# Antibody variable domains against a MobA-like NTP transferase domain

A cysteine flanked by glutamates sits on a helix at the center of this binding site. The target is a MobA-like NTP transferase domain-containing protein from Coprothermobacter, and the binder is an antibody Fv.

Target sequence: MASSTAVVILCGGVSRRLGVSKALLQVKGKPLFKVVEENLSPLGLPVYLVSKVPFESGEIPLILDIFEADTPLAGVLTALSTLQYQNYLFTAVDMPVLPKEAVVPLLEYHCEHESSVFYSINGFLQPFPSLVQSSVVNHILTCYQHRFYKLTEVFSSIPHVLLPFMGDPNVFLNVNTWKDWEGFNSSAPNYCPMHEHFA

Starting design: VH: QVQLVQSGAEVKKPGSSVKVSCKSSGGTITGGRVSWVRQAPGQGLDWMGGINPVKQTPAYAQKFQGRVTISADIFSNTAYMELNSLTSEDTAVYFCARRKEDGTYPGLGVWGQGTTVTVSS VL: QSALTQPPAVSGTPGQRVTISCSGSDSILEARYINWYQQFPGTAPKLLIYSDNQRPSVVPDRFSGSKSGTSASLAISGLQSEDEAEYYCAALDYRLRANVFGGGTQLTVL

Nothing here is measured in a lab: the structures are modelled and every effect is judged by computation. Residues are numbered sequentially along each chain, without an antibody numbering scheme. Each variant is compared with the working design, the best one so far.

## Heavy-chain Asp102Leu, light-chain Glu30Asn and Tyr94His

These three changes bring a large predicted loss. Heavy-chain Asp102 hydrogen-bonds to target Tyr109 and His113, which a leucine side chain cannot do. Light-chain Glu30 rests against target Lys100, and light-chain Tyr94 covers target Leu107, Glu108 and Cys111. The variant has no reliable pose, so the cause is unresolved.

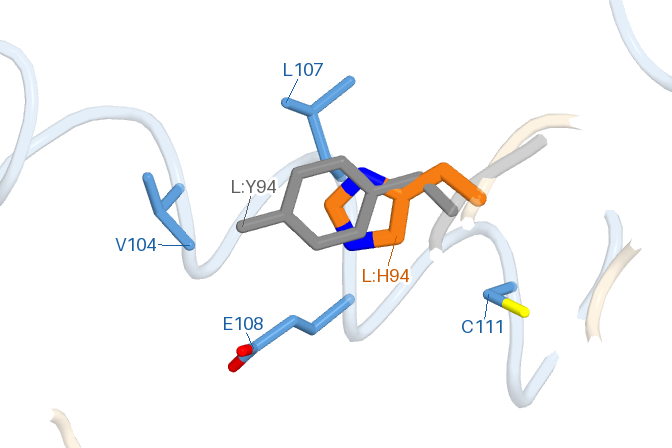
Light-chain Tyr94His near target Leu107, Glu108 and Cys111, with the old side chain gray, the new one orange and target residues blue. Each close-up shows one of several predicted models, with close polar atoms joined by dashes; the text goes by what most predictions agree on, which may be fewer bonds.

## Heavy-chain Arg33Lys and Asp102His

The pair scores far below the working design. Heavy-chain Arg33 lies against target Glu112 and makes a backbone hydrogen bond to it. Lysine keeps the charge, while histidine at 102 replaces a small acidic hydrogen-bond acceptor with a ring. Either could disturb the fit, and the variant cannot be placed confidently.

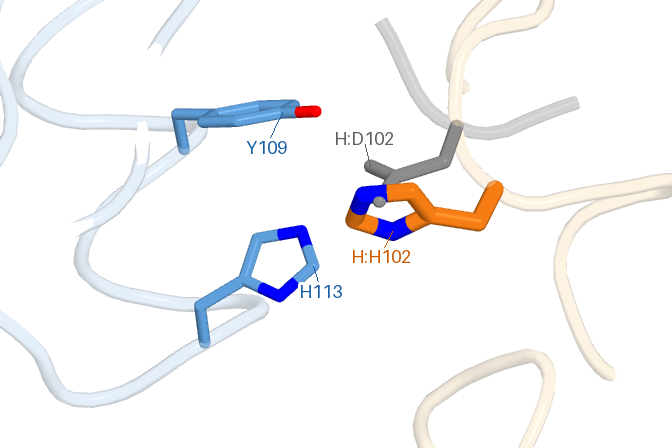
Heavy-chain Asp102His beside target Tyr109 and His113.

## Light-chain Tyr94Met and Arg95Lys

Changing these CDR-L3 neighbors is computed to be strongly unfavorable. Arg95 only grazes the target's N-terminus, so losing the Tyr94 ring from the target helix is the likelier cause, although no dependable pose confirms this.

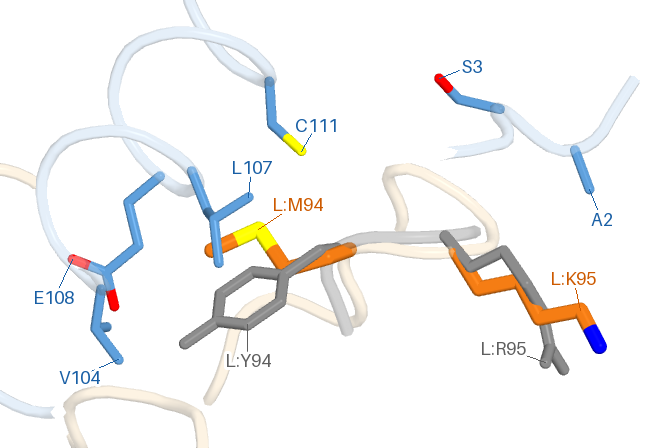
Light-chain Tyr94Met and Arg95Lys near target Ser3, Leu107 and Cys111.

## Heavy-chain Tyr105Phe and Pro106Glu

This CDR-H3 variant underperforms badly in silico. Tyr105 has no steady contact, and Pro106 just brushes target Glu108. The new pose is uncertain, but glutamate plausibly both loosens the loop and repels that target acid.

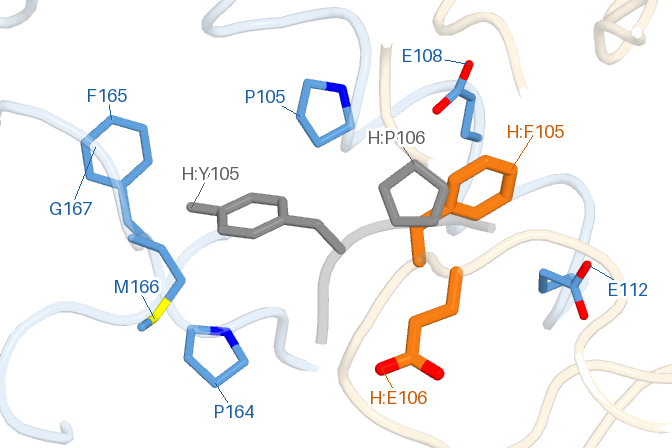
Heavy-chain Tyr105Phe and Pro106Glu with target Pro105, Glu108 and Glu112.

## Heavy-chain Thr30Ser and light-chain Tyr33Arg

Together these give a predicted gain, and both enter the working design. Heavy-chain position 30 makes no steady contact with either side chain. In CDR-L1, tyrosine hydrogen-bonds to the backbone of target Glu101 and packs against Glu101, Val104 and Pro105. Arginine gives up Glu101, keeps the other two and adds a salt bridge to target Glu108.

Its long stem and charged tip suit a greasy patch beside an acid, which probably explains the gain, though the change is not tested alone. Elsewhere, light-chain Arg95 settles against target Leu45, and heavy-chain Asp102 loses its bond to target His113.

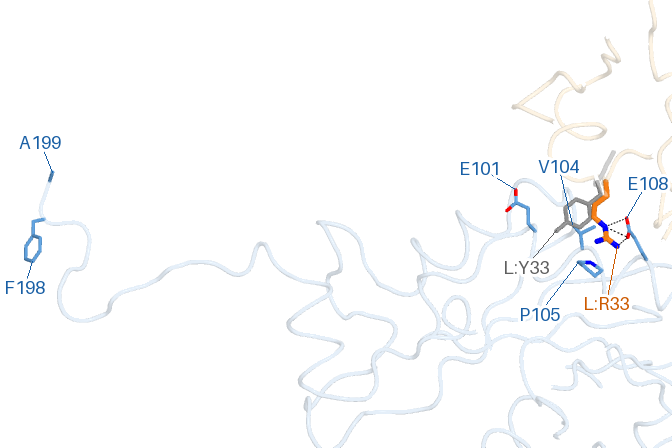
Light-chain Tyr33Arg among target Glu101, Val104, Pro105 and Glu108.

## Light-chain Leu92Tyr and Arg95Thr

With these changes, the design is expected to be a much weaker binder. Leu92 sits against target Glu108 and Cys111, where tyrosine may be too bulky. Arg95 now pairs its backbone with target Ser3, bonds to the Gly44 backbone and leans on Leu45, a span threonine is unlikely to cover. The model finds no convincing pose.

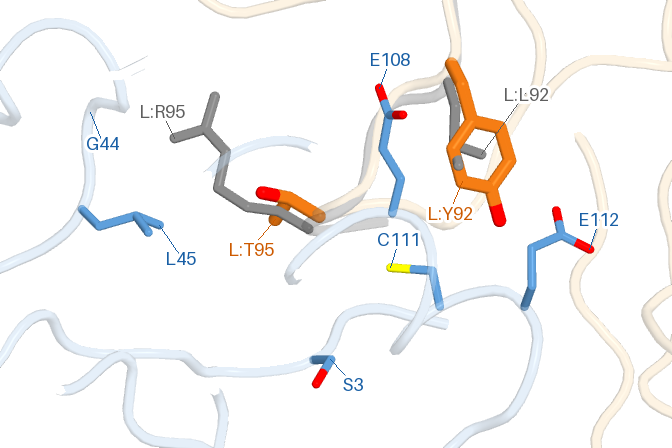
Light-chain Arg95Thr and Leu92Tyr near target Ser3, Leu45, Glu108 and Cys111.

## Light-chain Leu92Gly and Leu96Gln

Replacing both leucines produces a steep predicted loss and no trustworthy pose. Glycine at 92 removes the side chain covering target Glu108 and Cys111 and makes the loop more flexible. Leu96 only skims target Ala2, so it seems the lesser suspect.

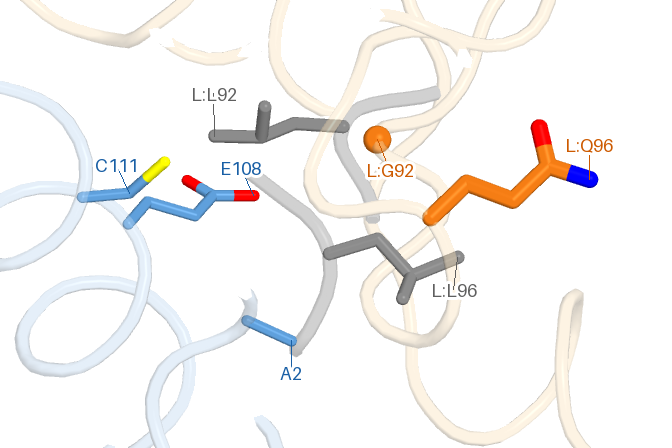
Light-chain Leu92Gly and Leu96Gln laid onto the earlier pose, with target Ala2, Glu108 and Cys111.

## Heavy-chain Gly103Ser and Tyr105Ser

The double serine variant outperforms the working design in silico and replaces it. Neither position holds a steady target contact before or after, but their neighbors gain some: heavy-chain Thr104 packs against target Leu163, and heavy-chain Pro106 against target Glu108. The serines may help by reshaping CDR-H3. Light-chain Glu30 meanwhile loses a salt bridge to target Lys100.

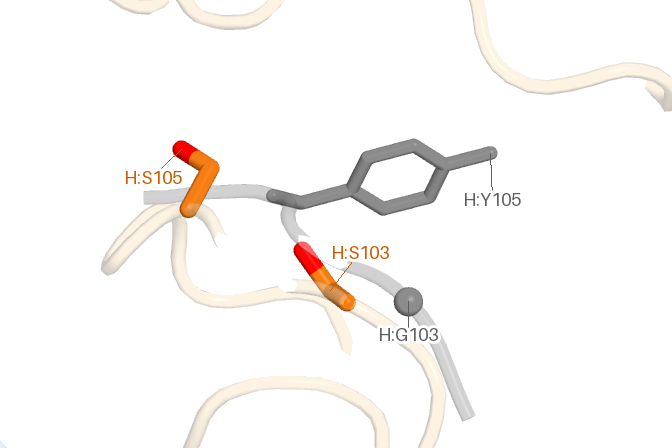
Heavy-chain Gly103Ser and Tyr105Ser, with no target residue close enough to be drawn.

## Light-chain Ala31Ile and Leu92Phe

These two larger side chains score far below the working design. Ile31 keeps alanine's contact with target Leu43 and adds Pro42, while Phe92 touches target Glu108 and Cys111 as leucine does. Heavy-chain Asn52 loses its bond to the target His113 backbone. The extra bulk may unseat the antibody slightly, but the contacts hardly explain so large a drop.

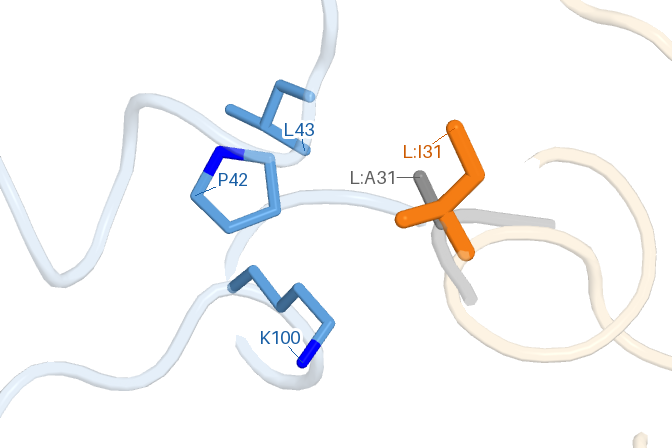
Light-chain Ala31Ile beside target Pro42, Leu43 and Lys100.

## Light-chain Leu92Trp, Tyr94Asp and Leu96Pro

This rewrite of CDR-L3 is computed to be highly unfavorable, and its placement is unreliable. In the working design, Tyr94 bonds to the target Leu43 backbone and packs against Leu45 and Leu107, a nonpolar setting ill suited to aspartate. Tryptophan may also crowd target Cys111, and proline may distort the loop.

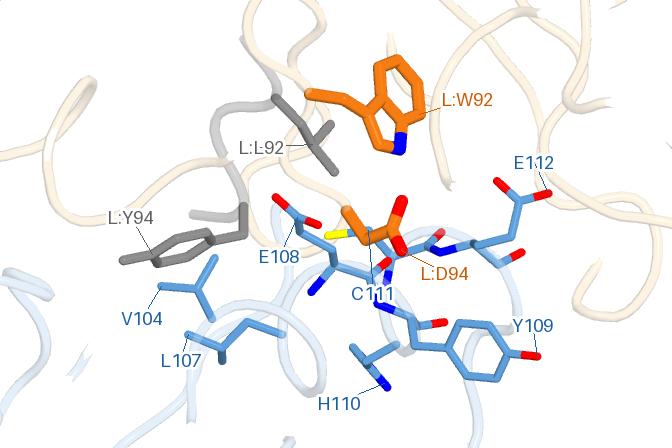
Light-chain Tyr94Asp and Leu92Trp laid onto the earlier pose, near target Leu107, Glu108 and Cys111.

## Heavy-chain Arg99Leu and light-chain Leu96Phe

The result of this pair is a predicted loss. Heavy-chain Arg99 forms a salt bridge with target Glu112 and a hydrogen bond with His113, whereas leucine only packs against Glu112. Heavy-chain Arg33 takes over that salt bridge and light-chain Glu30 regains its own with target Lys100, perhaps softening the loss. Light-chain position 96 stays marginal, grazing target Met1 instead of Ala2.

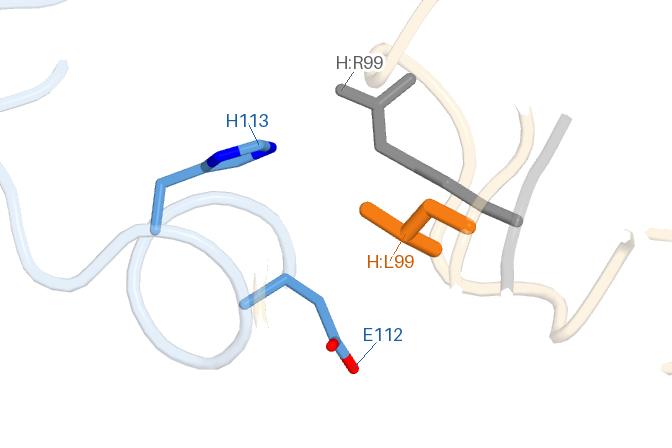
Heavy-chain Arg99Leu next to target Glu112 and His113.

## Light-chain Glu30Asp and Tyr94Gln

A much weaker binder is expected from these changes. The shorter Asp30 scarcely reaches target Pro42 and Lys100, which glutamate packs against. Gln94 retains target Leu107 but loses Leu45 and the bond to the Leu43 backbone. Both changes thin the light-chain contact, so either may contribute.

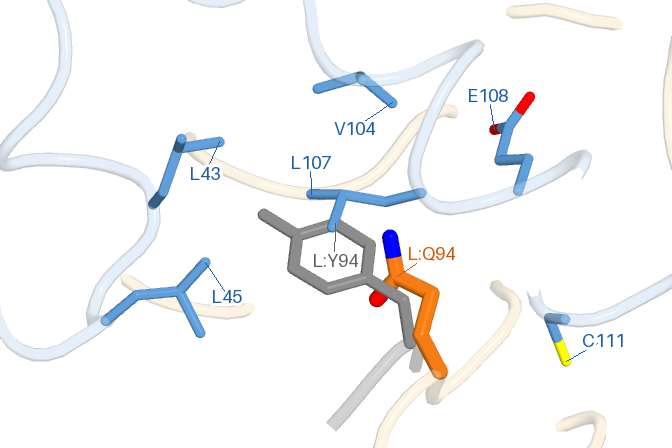
Light-chain Tyr94Gln among target Leu43, Leu45, Leu107 and Cys111.

## Light-chain Tyr94Phe and Arg97Lys

This conservative pair underperforms in silico. Lacking the hydroxyl, Phe94 loses the bond to target Leu43 and lies against Val104, Leu107 and Glu108; light-chain Arg32 bonds to that backbone instead. Lys97 still touches target Cys111 but loses arginine's salt bridge to Glu114. The drop is smaller than in the other variants at position 94, possibly because the ring survives.

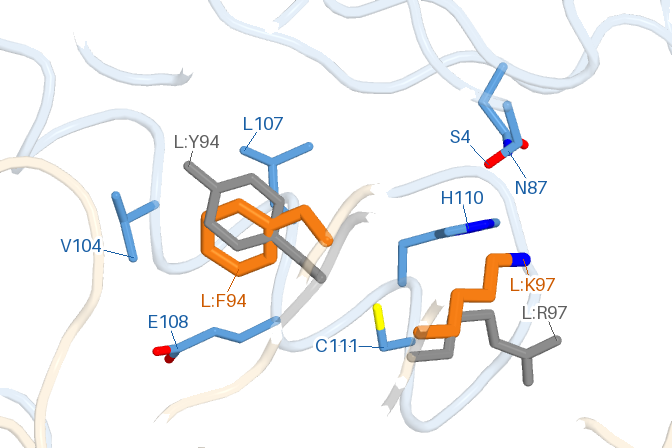
Light-chain Tyr94Phe and Arg97Lys with target Val104, Leu107, Glu108 and Cys111.

## Heavy-chain Thr57Trp, Thr104Ile and Pro106Glu

The triple change scores far below the working design. Trp57 still packs against target Glu114 but lacks threonine's hydrogen bond to it. Ile104 loses threonine's contacts with target Tyr109 and Leu163. Glu106 puts a negative charge close to target Glu108, supporting the repulsion suspected earlier.

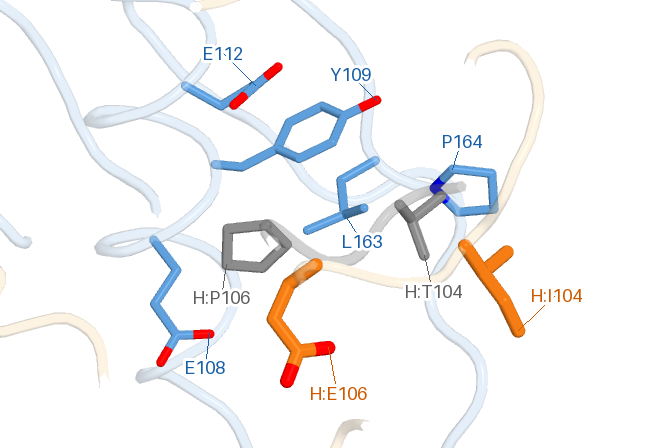
Heavy-chain Thr104Ile and Pro106Glu near target Glu108, Tyr109 and Leu163.

## Heavy-chain Gly32Ala and Lys100Arg, light-chain Arg95Glu

This combination is computed to be favorable, and all three changes carry forward. Heavy-chain position 32 still only brushes target Glu112, and position 100 still has no steady contact. Light-chain Glu95 trades arginine's contacts with target Gly44 and Leu45 for packing and a backbone-to-backbone hydrogen bond at Ser3.

Light-chain Tyr94 gains target Cys111 and loses its bond to Leu43, so that bond appears dispensable. Heavy-chain Arg99 releases target His113, and light-chain Arg33 leaves target Pro105. A reseated CDR-L3 may explain the gain, but no single change can be credited.

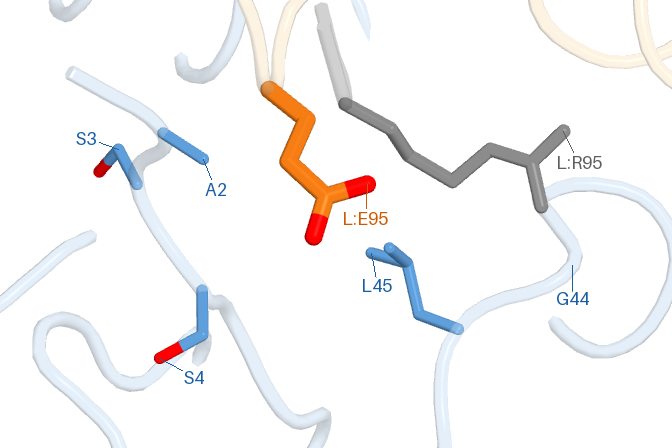
Light-chain Arg95Glu beside target Ala2, Ser3, Gly44 and Leu45.

## Heavy-chain Lys55Tyr and light-chain Arg33Asn

These changes cause a large predicted loss, and the pose shifts. Heavy-chain Tyr55 packs against target Glu114 as lysine does, but without a complementary charge. Light-chain Asn33 swaps the salt bridge to target Glu108 for a hydrogen bond and no longer reaches Val104. Removing two positive charges from an acidic surface is a plausible cause.

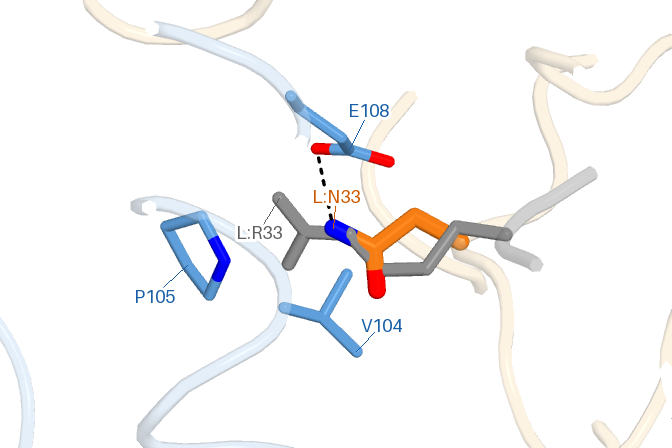
Light-chain Arg33Asn near target Val104, Pro105 and Glu108.

## The resulting design

The best design carries heavy-chain Thr30Ser, Gly32Ala, Lys100Arg, Gly103Ser and Tyr105Ser, with light-chain Tyr33Arg and Arg95Glu. It scores far above the start, and its interface is predicted with confidence.

Final design: VH: QVQLVQSGAEVKKPGSSVKVSCKSSGGTISGARVSWVRQAPGQGLDWMGGINPVKQTPAYAQKFQGRVTISADIFSNTAYMELNSLTSEDTAVYFCARRREDSTSPGLGVWGQGTTVTVSS VL: QSALTQPPAVSGTPGQRVTISCSGSDSILEARRINWYQQFPGTAPKLLIYSDNQRPSVVPDRFSGSKSGTSASLAISGLQSEDEAEYYCAALDYELRANVFGGGTQLTVL

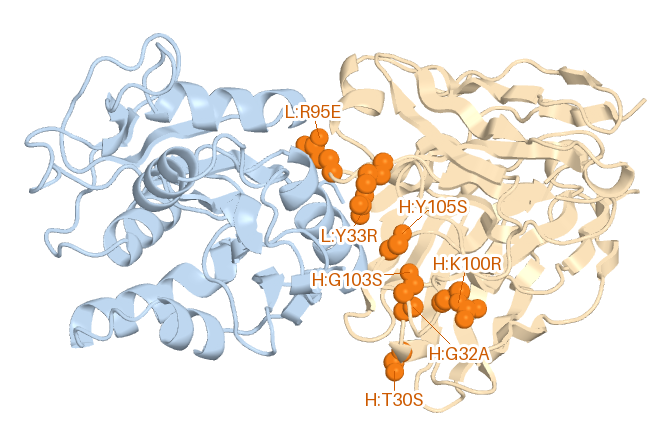
The whole final complex, with the target pale blue, the binder pale orange and side chains that differ from the start as orange spheres.

## What this target wants

The predictions favor an arginine for each of three target glutamates: light-chain Arg33 for Glu108, heavy-chain Arg99 for Glu112 and light-chain Arg97 for Glu114. Heavy-chain Arg33, Asn52, Lys55 and Thr57 add packing and hydrogen bonds around target Glu112 to Glu114.

Around target Leu107 and Cys111, the models prefer a medium aliphatic side chain at light-chain 92 and tyrosine at 94. At the edges, they favor light-chain Glu30 reaching target Lys100, a small light-chain Ala31 against target Leu43, and light-chain Glu95 pairing its backbone with target Ser3. In CDR-H3, serines at 103 and 105 accompany packing of Thr104 on target Tyr109 and Leu163, and of Pro106 on target Glu108.

The computed results argue against an acid at heavy-chain 106, glycine or aromatics at light-chain 92, replacing light-chain Tyr94, and shortening or neutralizing the salt-bridging side chains. Every variant combines changes, so each single-position preference remains an inference.